# Working through edits to a minibinder for a STAS-like protein

The starting design is a 74-residue minibinder: MTEKEDLEFDLKQLERRMERVEKSKGTGKKYTIISPESLINGEIITEKLDADEFYEYLKGFYKIREKMLKELEQ

Its target is a STAS-like domain-containing protein from Succinivibrio sp.: MAHVIKTVVLPDGALASRKNAIPYRQEILQILSENSDGLVNIDLKGVKTISGSFADECIGVLVMQIGFENLIKRIKLINGSQNVVRSIADAINIRKLEMSSQI

Here is the predicted structure of the unmutated complex.
């Protein structure tokens, strides 16, 4: 069972814009680069909605930077609504399929 | 970029992806996606979808984004 290194808390409310997502992706990457094992929790408790662009820039891009399998192994979503979690899963799926030239 | 502009861009991208998936219908191409549970449990849980099923998957997200955009324009 993987140990939680740290929890990254996403902002309250309606998350939008790639620009706003970038610092959170960078924080996640920094934690993962500083720690060879363990997982990062991403706390979605305050998130009401999330745009596809924010989800992609924050999480979807990580597929390309650390790989799909590593992303699933090292990132865990907590406290998220069904629609928010599904939106993040979509961003991951799109990036995974684009990397394999399937879409 | 505002939330509205983000959603409009998302919709355009979904349209482009849906169009590409639609062209793959009848080719036997399958799309492997992860379930949302994979992100909660840390297990890779996948589904294989044919082009018709994957088109409907994307259309579901299109409808969600379309509803969000409509609510913003109120």
């Amino acid at each position: 069972m993987a140990h939680v290194i740290k929890t990254v808390v996403l902002p309250d409310g309606a998350l939008a814009s790639r620009k706003n997502a970038i610092p959170y992706r960078q924080e996640i990457l920094q934690i993962l680069s500083e720690n060879s094992d363990g997982l990062v929790n991403i706390d979605l408790k305050g998130v009401k909605t999330i745009s596809g662009s924010f989800a992609d820039e924050c999480i979807g891009v990580l597929v390309m930077q650390i790989g799909f399998e590593n992303l699933i192994k090292r990132i865990k979503l907590i406290n998220g609504s069904q629609n928010v979690v599904r939106s993040i899963a979509d961003a991951i799926n799109i990036r995974k399929l684009e990397m394999s030239s399937q879409i | 970029m505002t939330e509205k502009e983000d959603l409009e861009f998302d919709l355009k991208q979904l349209e482009r992806r849906m169009e590409r998936v639609e062209k793959s219908k009848g080719t036997g191409k399958k799309y492997t996606i992860i379930s949302p549970e994979s992100l909660i449990n840390g297990e890779i849980i996948t589904e294989k979808l044919d082009a018709d099923e994957f088109y409907e998957y994307l259309k579901g997200f299109y409808k969600i984004r379309e509803k969000m955009l409509k609510e913003l324009e109120q």

The binder's first helix sets Asp6 and Asp10 beside target Ser51 and Ser53, and pairs Arg17 with target Glu98. Its strand, second helix and following loop cover a hydrophobic target surface including Phe68, Ala89 and Ile92. Its third helix passes target Asp90.

All structures and effects on binding here are computed, not measured. Each design modifies the parent, meaning the best design so far. Edited residues belong to the binder, and the partners they touch to the target.

## Design 1

Loop residue Lys29 hydrogen-bonds to target Gln102, while Leu39, in the second helix, nestles among Leu77, Ile88, Ala89 and Ile92. What happens if we change lysine 29 to asparagine and leucine 39 to isoleucine?

Prediction: Binding is expected to weaken. No reliable pose emerges, so contacts cannot explain the loss.

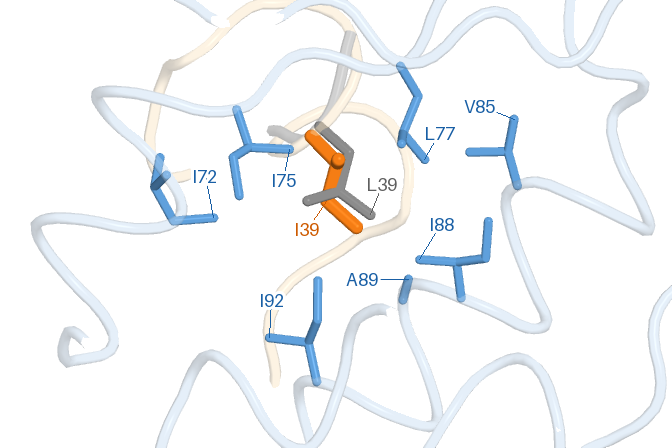
Leucine 39 to isoleucine near target Leu77 and Ile92, with the old side chain gray, the new orange and target residues blue. Each close-up shows one of several predicted models, with close polar atoms joined by dashes; the description keeps to bonds found in a majority of the models.

## Design 2

Pro36, in the second helix, rests on target Arg86 and Ala89; loop residue Glu43 grazes Ile72. Is proline 36 to tryptophan with glutamate 43 to leucine beneficial, detrimental or neutral?

Prediction: Strongly detrimental. The binder cannot be placed confidently; tryptophan may be too bulky for proline's spot.

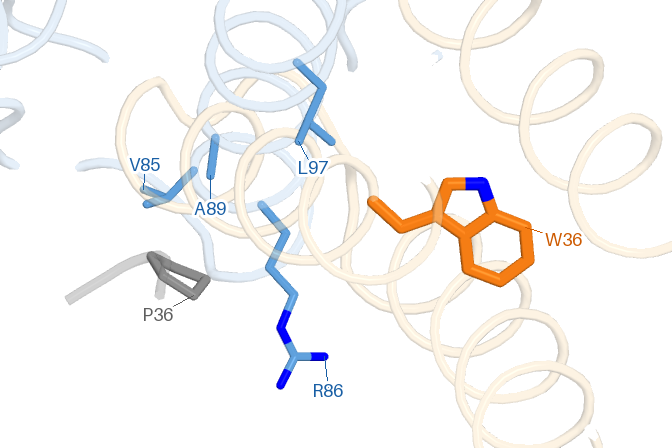
Proline 36 to tryptophan, overlaid on the parent's pose, near target Arg86 and Ala89.

## Design 3

Strand residue Ile34 touches target Phe68 and Ile92, its backbone hydrogen-bonding to Asn93. Phe61, in the third helix, meets Arg86 and Asp90. Does isoleucine 34 to leucine with phenylalanine 61 to methionine make the binder less effective?

Prediction: No, far more effective, and this becomes the parent. Leu34 keeps the hydrogen bond and trades Ile92 for Ile72, while Met61 lies against Asp90 and Ile94. The reshaped hydrophobic side chains probably fit better, though their contributions cannot be separated.

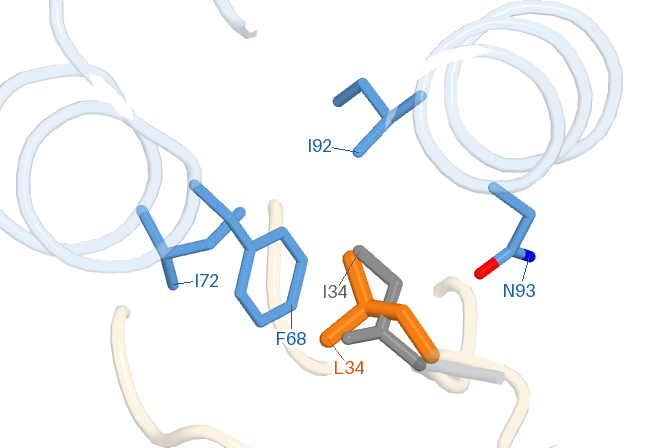
Isoleucine 34 to leucine among target Phe68, Ile72, Ile92 and Asn93.

## Design 4

Arg16, in the first helix, forms a salt bridge with target Glu98, and Pro36 touches Arg86 and Ala89. Is arginine 16 to tyrosine with proline 36 to glutamate an improvement?

Prediction: No, a large step backward, with no dependable pose. Losing either the charge pair or proline's compact ring could be responsible.

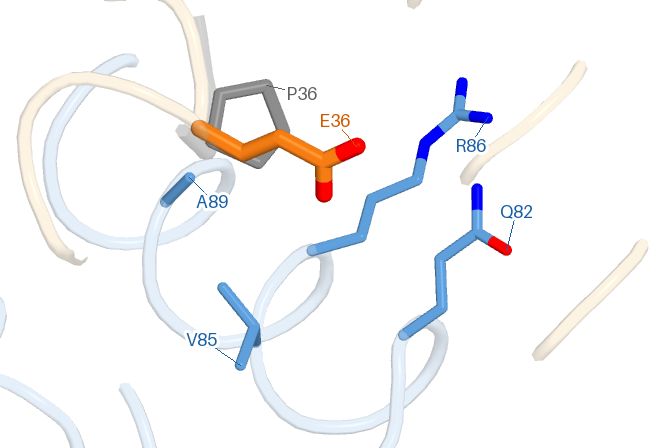
Proline 36 to glutamate near target Val85, Arg86 and Ala89.

## Design 5

Arg17 pairs with target Glu98 and touches Ile94 and Ile103; strand residue Tyr31 also meets Ile103. Does arginine 17 to lysine with tyrosine 31 to phenylalanine compromise recognition?

Prediction: Yes, modelled recognition suffers. Both retain their partners and Phe31 adds Gln102, but binder Arg20 loses its hydrogen bond to Ile103's backbone, which may contribute.

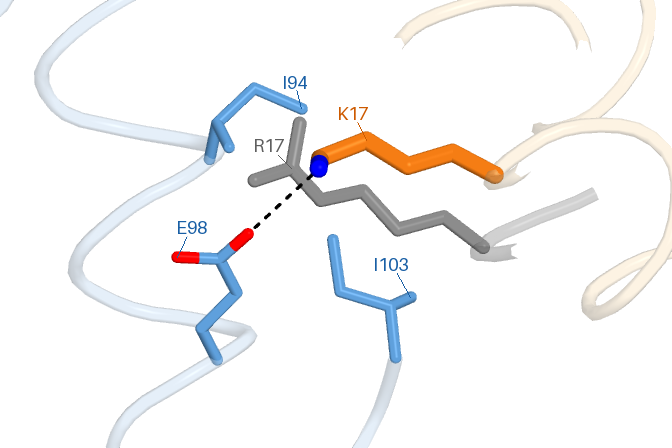
Arginine 17 to lysine beside target Ile94, Glu98 and Ile103.

## Design 6

Strand residue Ile33 touches target Asn93, and loop residue Ile44 covers Phe68, Glu69 and Ile72. Does isoleucine 33 to valine with isoleucine 44 to methionine weaken or strengthen the grip?

Prediction: The computed grip weakens. Both positions keep their partners, so the contacts offer no clear explanation.

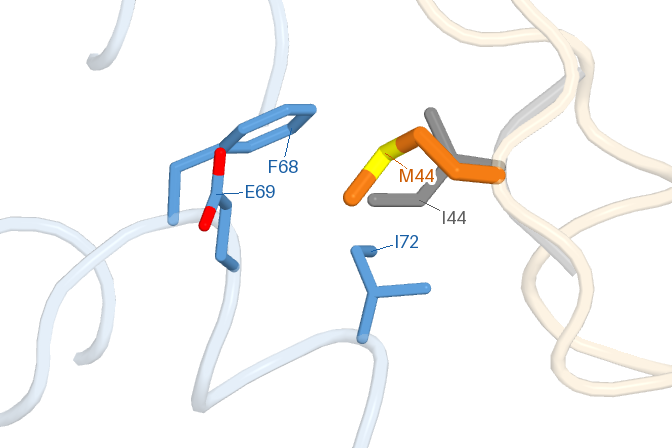
Isoleucine 44 to methionine beside target Phe68, Glu69 and Ile72.

## Design 7

Leu39 sits in the hydrophobic patch around target Leu77, and Ile44 lies over Phe68 and Ile72. What happens with leucine 39 to alanine and isoleucine 44 to tyrosine?

Prediction: Binding is expected to weaken greatly. The pose is uncertain, but alanine may leave a gap and tyrosine may crowd its site.

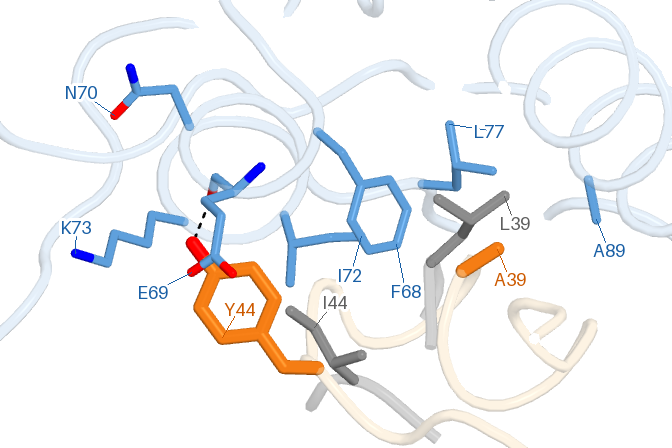
Leucine 39 to alanine and isoleucine 44 to tyrosine near target Phe68, Ile72 and Leu77.

## Design 8

Asp6 hydrogen-bonds to target Arg18's backbone and touches Ser53; Tyr31 rests on Ile103. Which label fits aspartate 6 to asparagine with tyrosine 31 to arginine: beneficial, detrimental or neutral?

Prediction: Detrimental. Asn6 bonds to Ala16's backbone instead, and Arg31 moves to Leu97 and Gln102. A carboxylate may suit the backbone NH groups near Arg18 better, though either edit could be responsible.

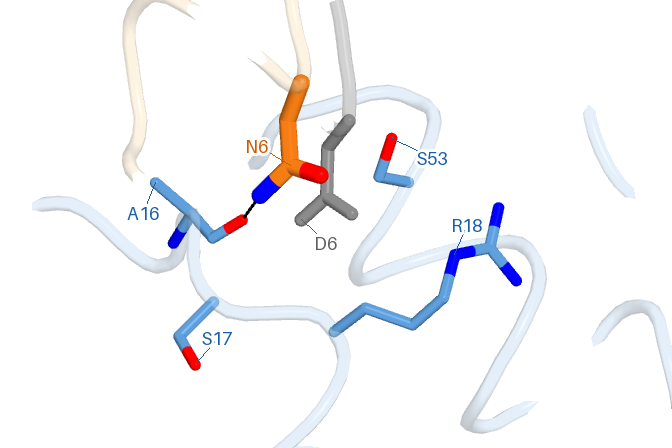
Aspartate 6 to asparagine near target Ala16, Arg18 and Ser53.

## Design 9

The parent's Asp6 still holds target Arg18's backbone, and Tyr31 meets Ile103. Does aspartate 6 to histidine with tyrosine 31 to leucine make binding less effective?

Prediction: Yes, far less effective in the model. Leu31 reaches Lys96, Leu97 and Ile103, but His6 only brushes the target. The pose shifts and binder Asp10 loses its hydrogen bond to Ser53, suggesting a disrupted polar anchor.

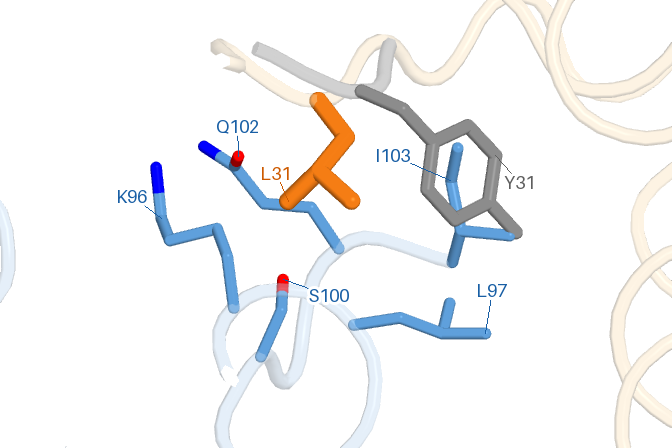
Tyrosine 31 to leucine near target Lys96, Leu97 and Ile103, with the parent overlaid on the new pose.

## Design 10

Ile33 touches target Asn93, and Leu34 contacts Phe68 and Ile72. Does isoleucine 33 to valine with leucine 34 to isoleucine improve on the parent?

Prediction: No, it falls far behind. Val33 keeps Asn93, Ile34 switches from Ile72 back to Ile92, and binder Asp6 leaves Ser53. The valine accompanies a smaller loss in Design 6, suggesting that leucine matters at 34.

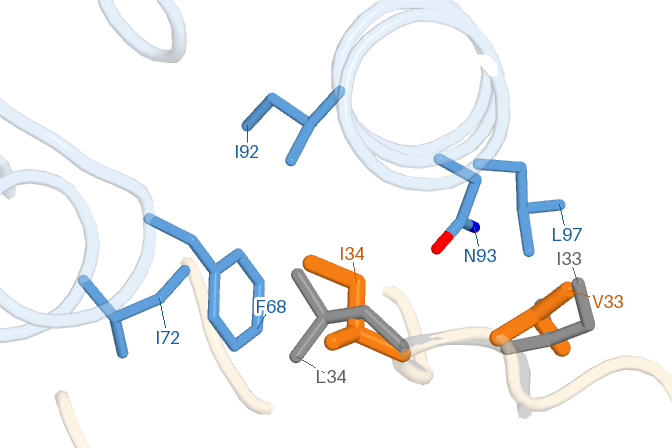
Leucine 34 to isoleucine and isoleucine 33 to valine near target Phe68, Ile92 and Asn93.

## Design 11

Tyr31 meets target Ile103, and Met61 lies against Asp90 and Ile94. Does tyrosine 31 to phenylalanine with methionine 61 to arginine compromise recognition?

Prediction: Yes, recognition is expected to suffer. Phe31 adds Gln102. Arg61 forms a salt bridge with Asp90 but approaches Arg86, where repulsion may offset that gain.

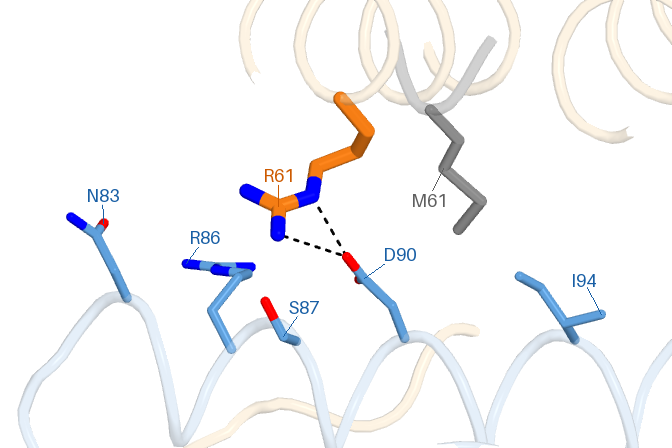
Methionine 61 to arginine near target Arg86, Ser87 and Asp90.

## Design 12

Arg17 pairs with target Glu98 and, like Tyr31, touches Ile103. Does arginine 17 to histidine with tyrosine 31 to histidine loosen or tighten the grip?

Prediction: The modelled grip loosens greatly. His17 touches Leu97 and Glu98 without a salt bridge, and His31 has no steady partner. Shorter and mostly uncharged, histidine is probably a poor substitute for arginine here.

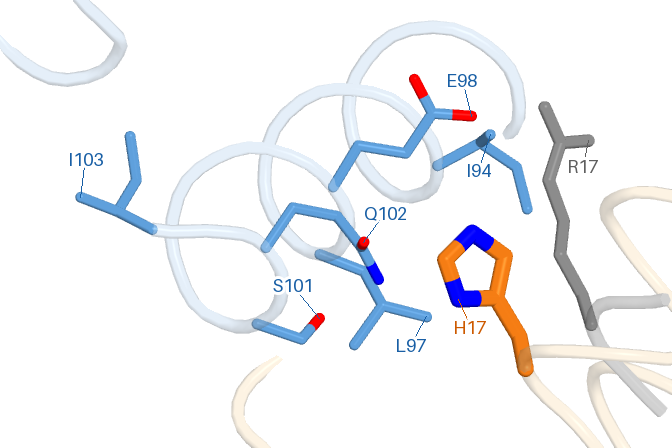
Arginine 17 to histidine near target Leu97, Glu98 and Ile103.

## Design 13

Asp6 bonds to target Arg18's backbone, and Pro36 sits against Arg86 and Ala89. What follows from aspartate 6 to methionine and proline 36 to alanine?

Prediction: Computed binding becomes much weaker. Met6 touches Ser17, Arg18 and Ser53 without the hydrogen bond, while Ala36 only skims the target helix. Both losses plausibly contribute.

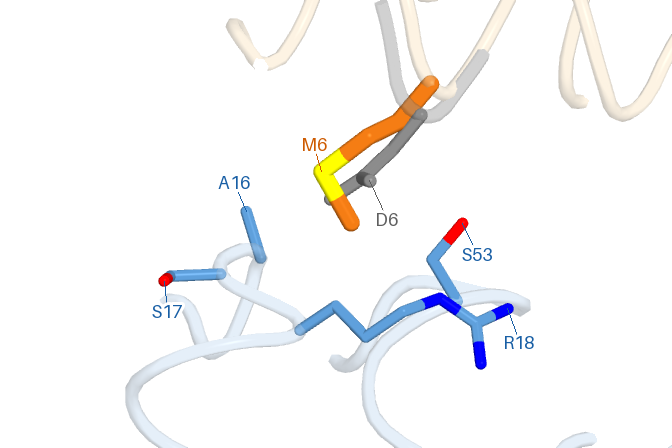
Aspartate 6 to methionine near target Ser17, Arg18 and Ser53.

## Design 14

Glu3, in the first helix, touches target Ala16. Leu39 fills its hydrophobic patch and shares a backbone hydrogen bond with Leu77. Is glutamate 3 to alanine with leucine 39 to glycine beneficial, detrimental or neutral?

Prediction: Severely detrimental. Neither new residue holds a steady contact, and the pose shifts. Glycine probably removes a hydrophobic anchor and may loosen the helix.

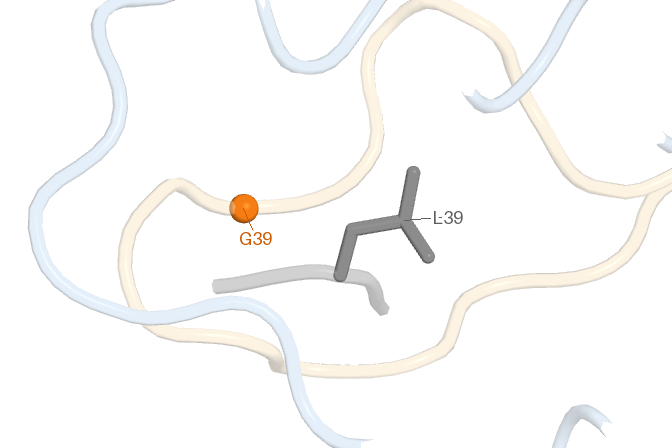
Leucine 39 to glycine, with the parent overlaid on the new pose and no target residue close enough to draw.

## Design 15

In the third helix, Ala51 has no steady target contact, and Arg65 grazes target Gly52. Does alanine 51 to proline with arginine 65 to glutamine make the binder less effective?

Prediction: No, more effective, and this becomes the parent. Gln65 touches target Ser51 and hydrogen-bonds to Gly52's backbone, while binder Asp10 gains a bond to Ser53's backbone. Glutamine's amide may suit this site, though binder Pro51, still without a partner, could help indirectly.

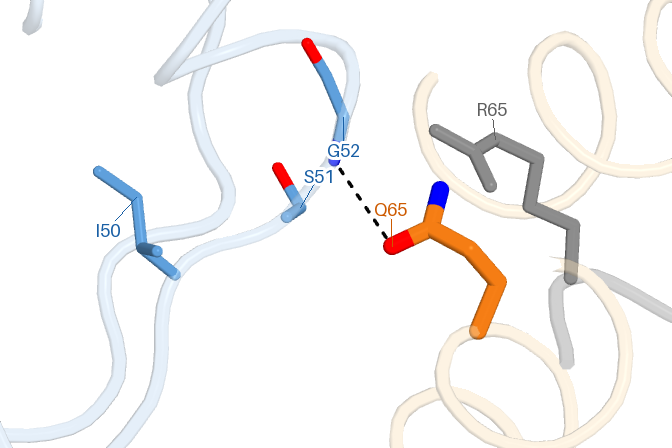
Arginine 65 to glutamine beside target Ile50, Ser51 and Gly52.

## Design 16

Glu3 now touches target Ala16 and Ser17, while Tyr31 meets Ile103. Is glutamate 3 to leucine with tyrosine 31 to phenylalanine an improvement?

Prediction: No, it is on par, and the parent stays. Leu3 meets Ala16 and Ser51, and Phe31 adds Leu97 and Gln102. These gains may balance binder Arg17 and Arg20 no longer resting against Ile103.

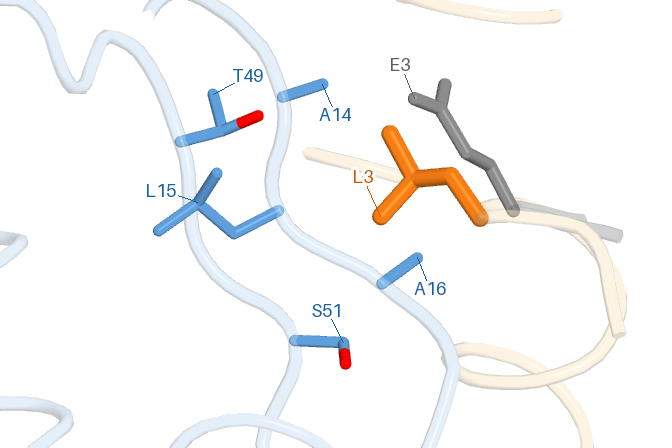
Glutamate 3 to leucine near target Ala16 and Ser51, with the parent overlaid on the new pose.

## Design 17

Glu3 lies against target Ala16 and Ser17, and Met61 against Asp90 and Ile94. Does glutamate 3 to tyrosine with methionine 61 to serine compromise recognition?

Prediction: No, modelled recognition is about the same, and neither edit is kept. Tyr3 touches Ala14 and Ala16. Ser61 hydrogen-bonds to Arg86 and Asp90, perhaps compensating for methionine's lost packing.

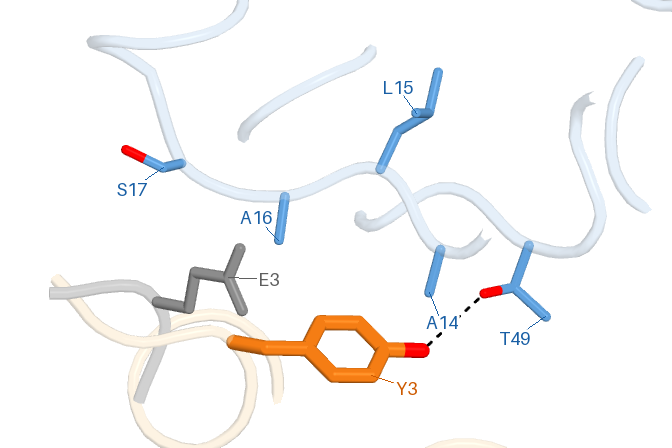
Glutamate 3 to tyrosine near target Ala14, Ala16 and Ser17.

## Design 18

Leu34 contacts target Phe68 and Ile72; Tyr57, in the third helix, hydrogen-bonds to Asp90 and Asn93. Does leucine 34 to lysine with tyrosine 57 to asparagine weaken or strengthen the grip?

Prediction: The computed grip weakens. Lys34 keeps Phe68 and its backbone bond to Asn93 but loses Ile72, and Asn57 has no steady partner. Lysine probably suits this hydrophobic surface poorly, and asparagine seems too short.

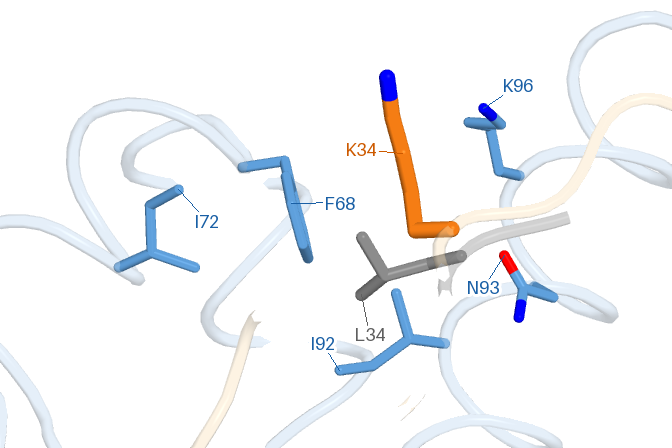
Leucine 34 to lysine near target Phe68, Ile72 and Asn93.

## What the target wants

The best overall is Design 15: MTEKEDLEFDLKQLERRMERVEKSKGTGKKYTILSPESLINGEIITEKLDPDEFYEYLKGMYKIQEKMLKELEQ

It carries isoleucine 34 to leucine, alanine 51 to proline, phenylalanine 61 to methionine and arginine 65 to glutamine. Its predicted binding is far better than the starting design's, with a confidently modelled interface.

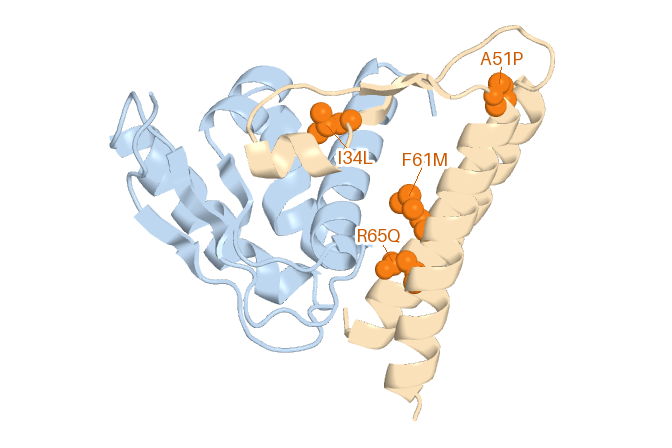
The final complex, with the target pale blue, the binder pale orange and side chains changed from the start as orange spheres.

Because edits come in pairs, preferences at single positions are inferences. The predictions favor closely fitted hydrophobic residues on the binder: Leu34 and Ile44 over target Phe68 and Ile72, Pro36 against Ala89, and Leu39 beside Leu77 and Ile92.

Around these, they favor binder Asp6, Asp10 and Gln65 hydrogen-bonding to target backbone, Arg16 and Arg17 pairing with Glu98, and Tyr57 reaching Asp90 and Asn93. Binder position 31 does best with tyrosine, though phenylalanine is tolerated in one pairing. Position 61 accepts methionine or, in one pairing, serine, and position 3 appears permissive.

The predictions discourage shrinking or rebranching binder Leu39, replacing Pro36 or Leu34, removing the charge from Asp6 or Arg17, and placing a positive side chain beside target Arg86.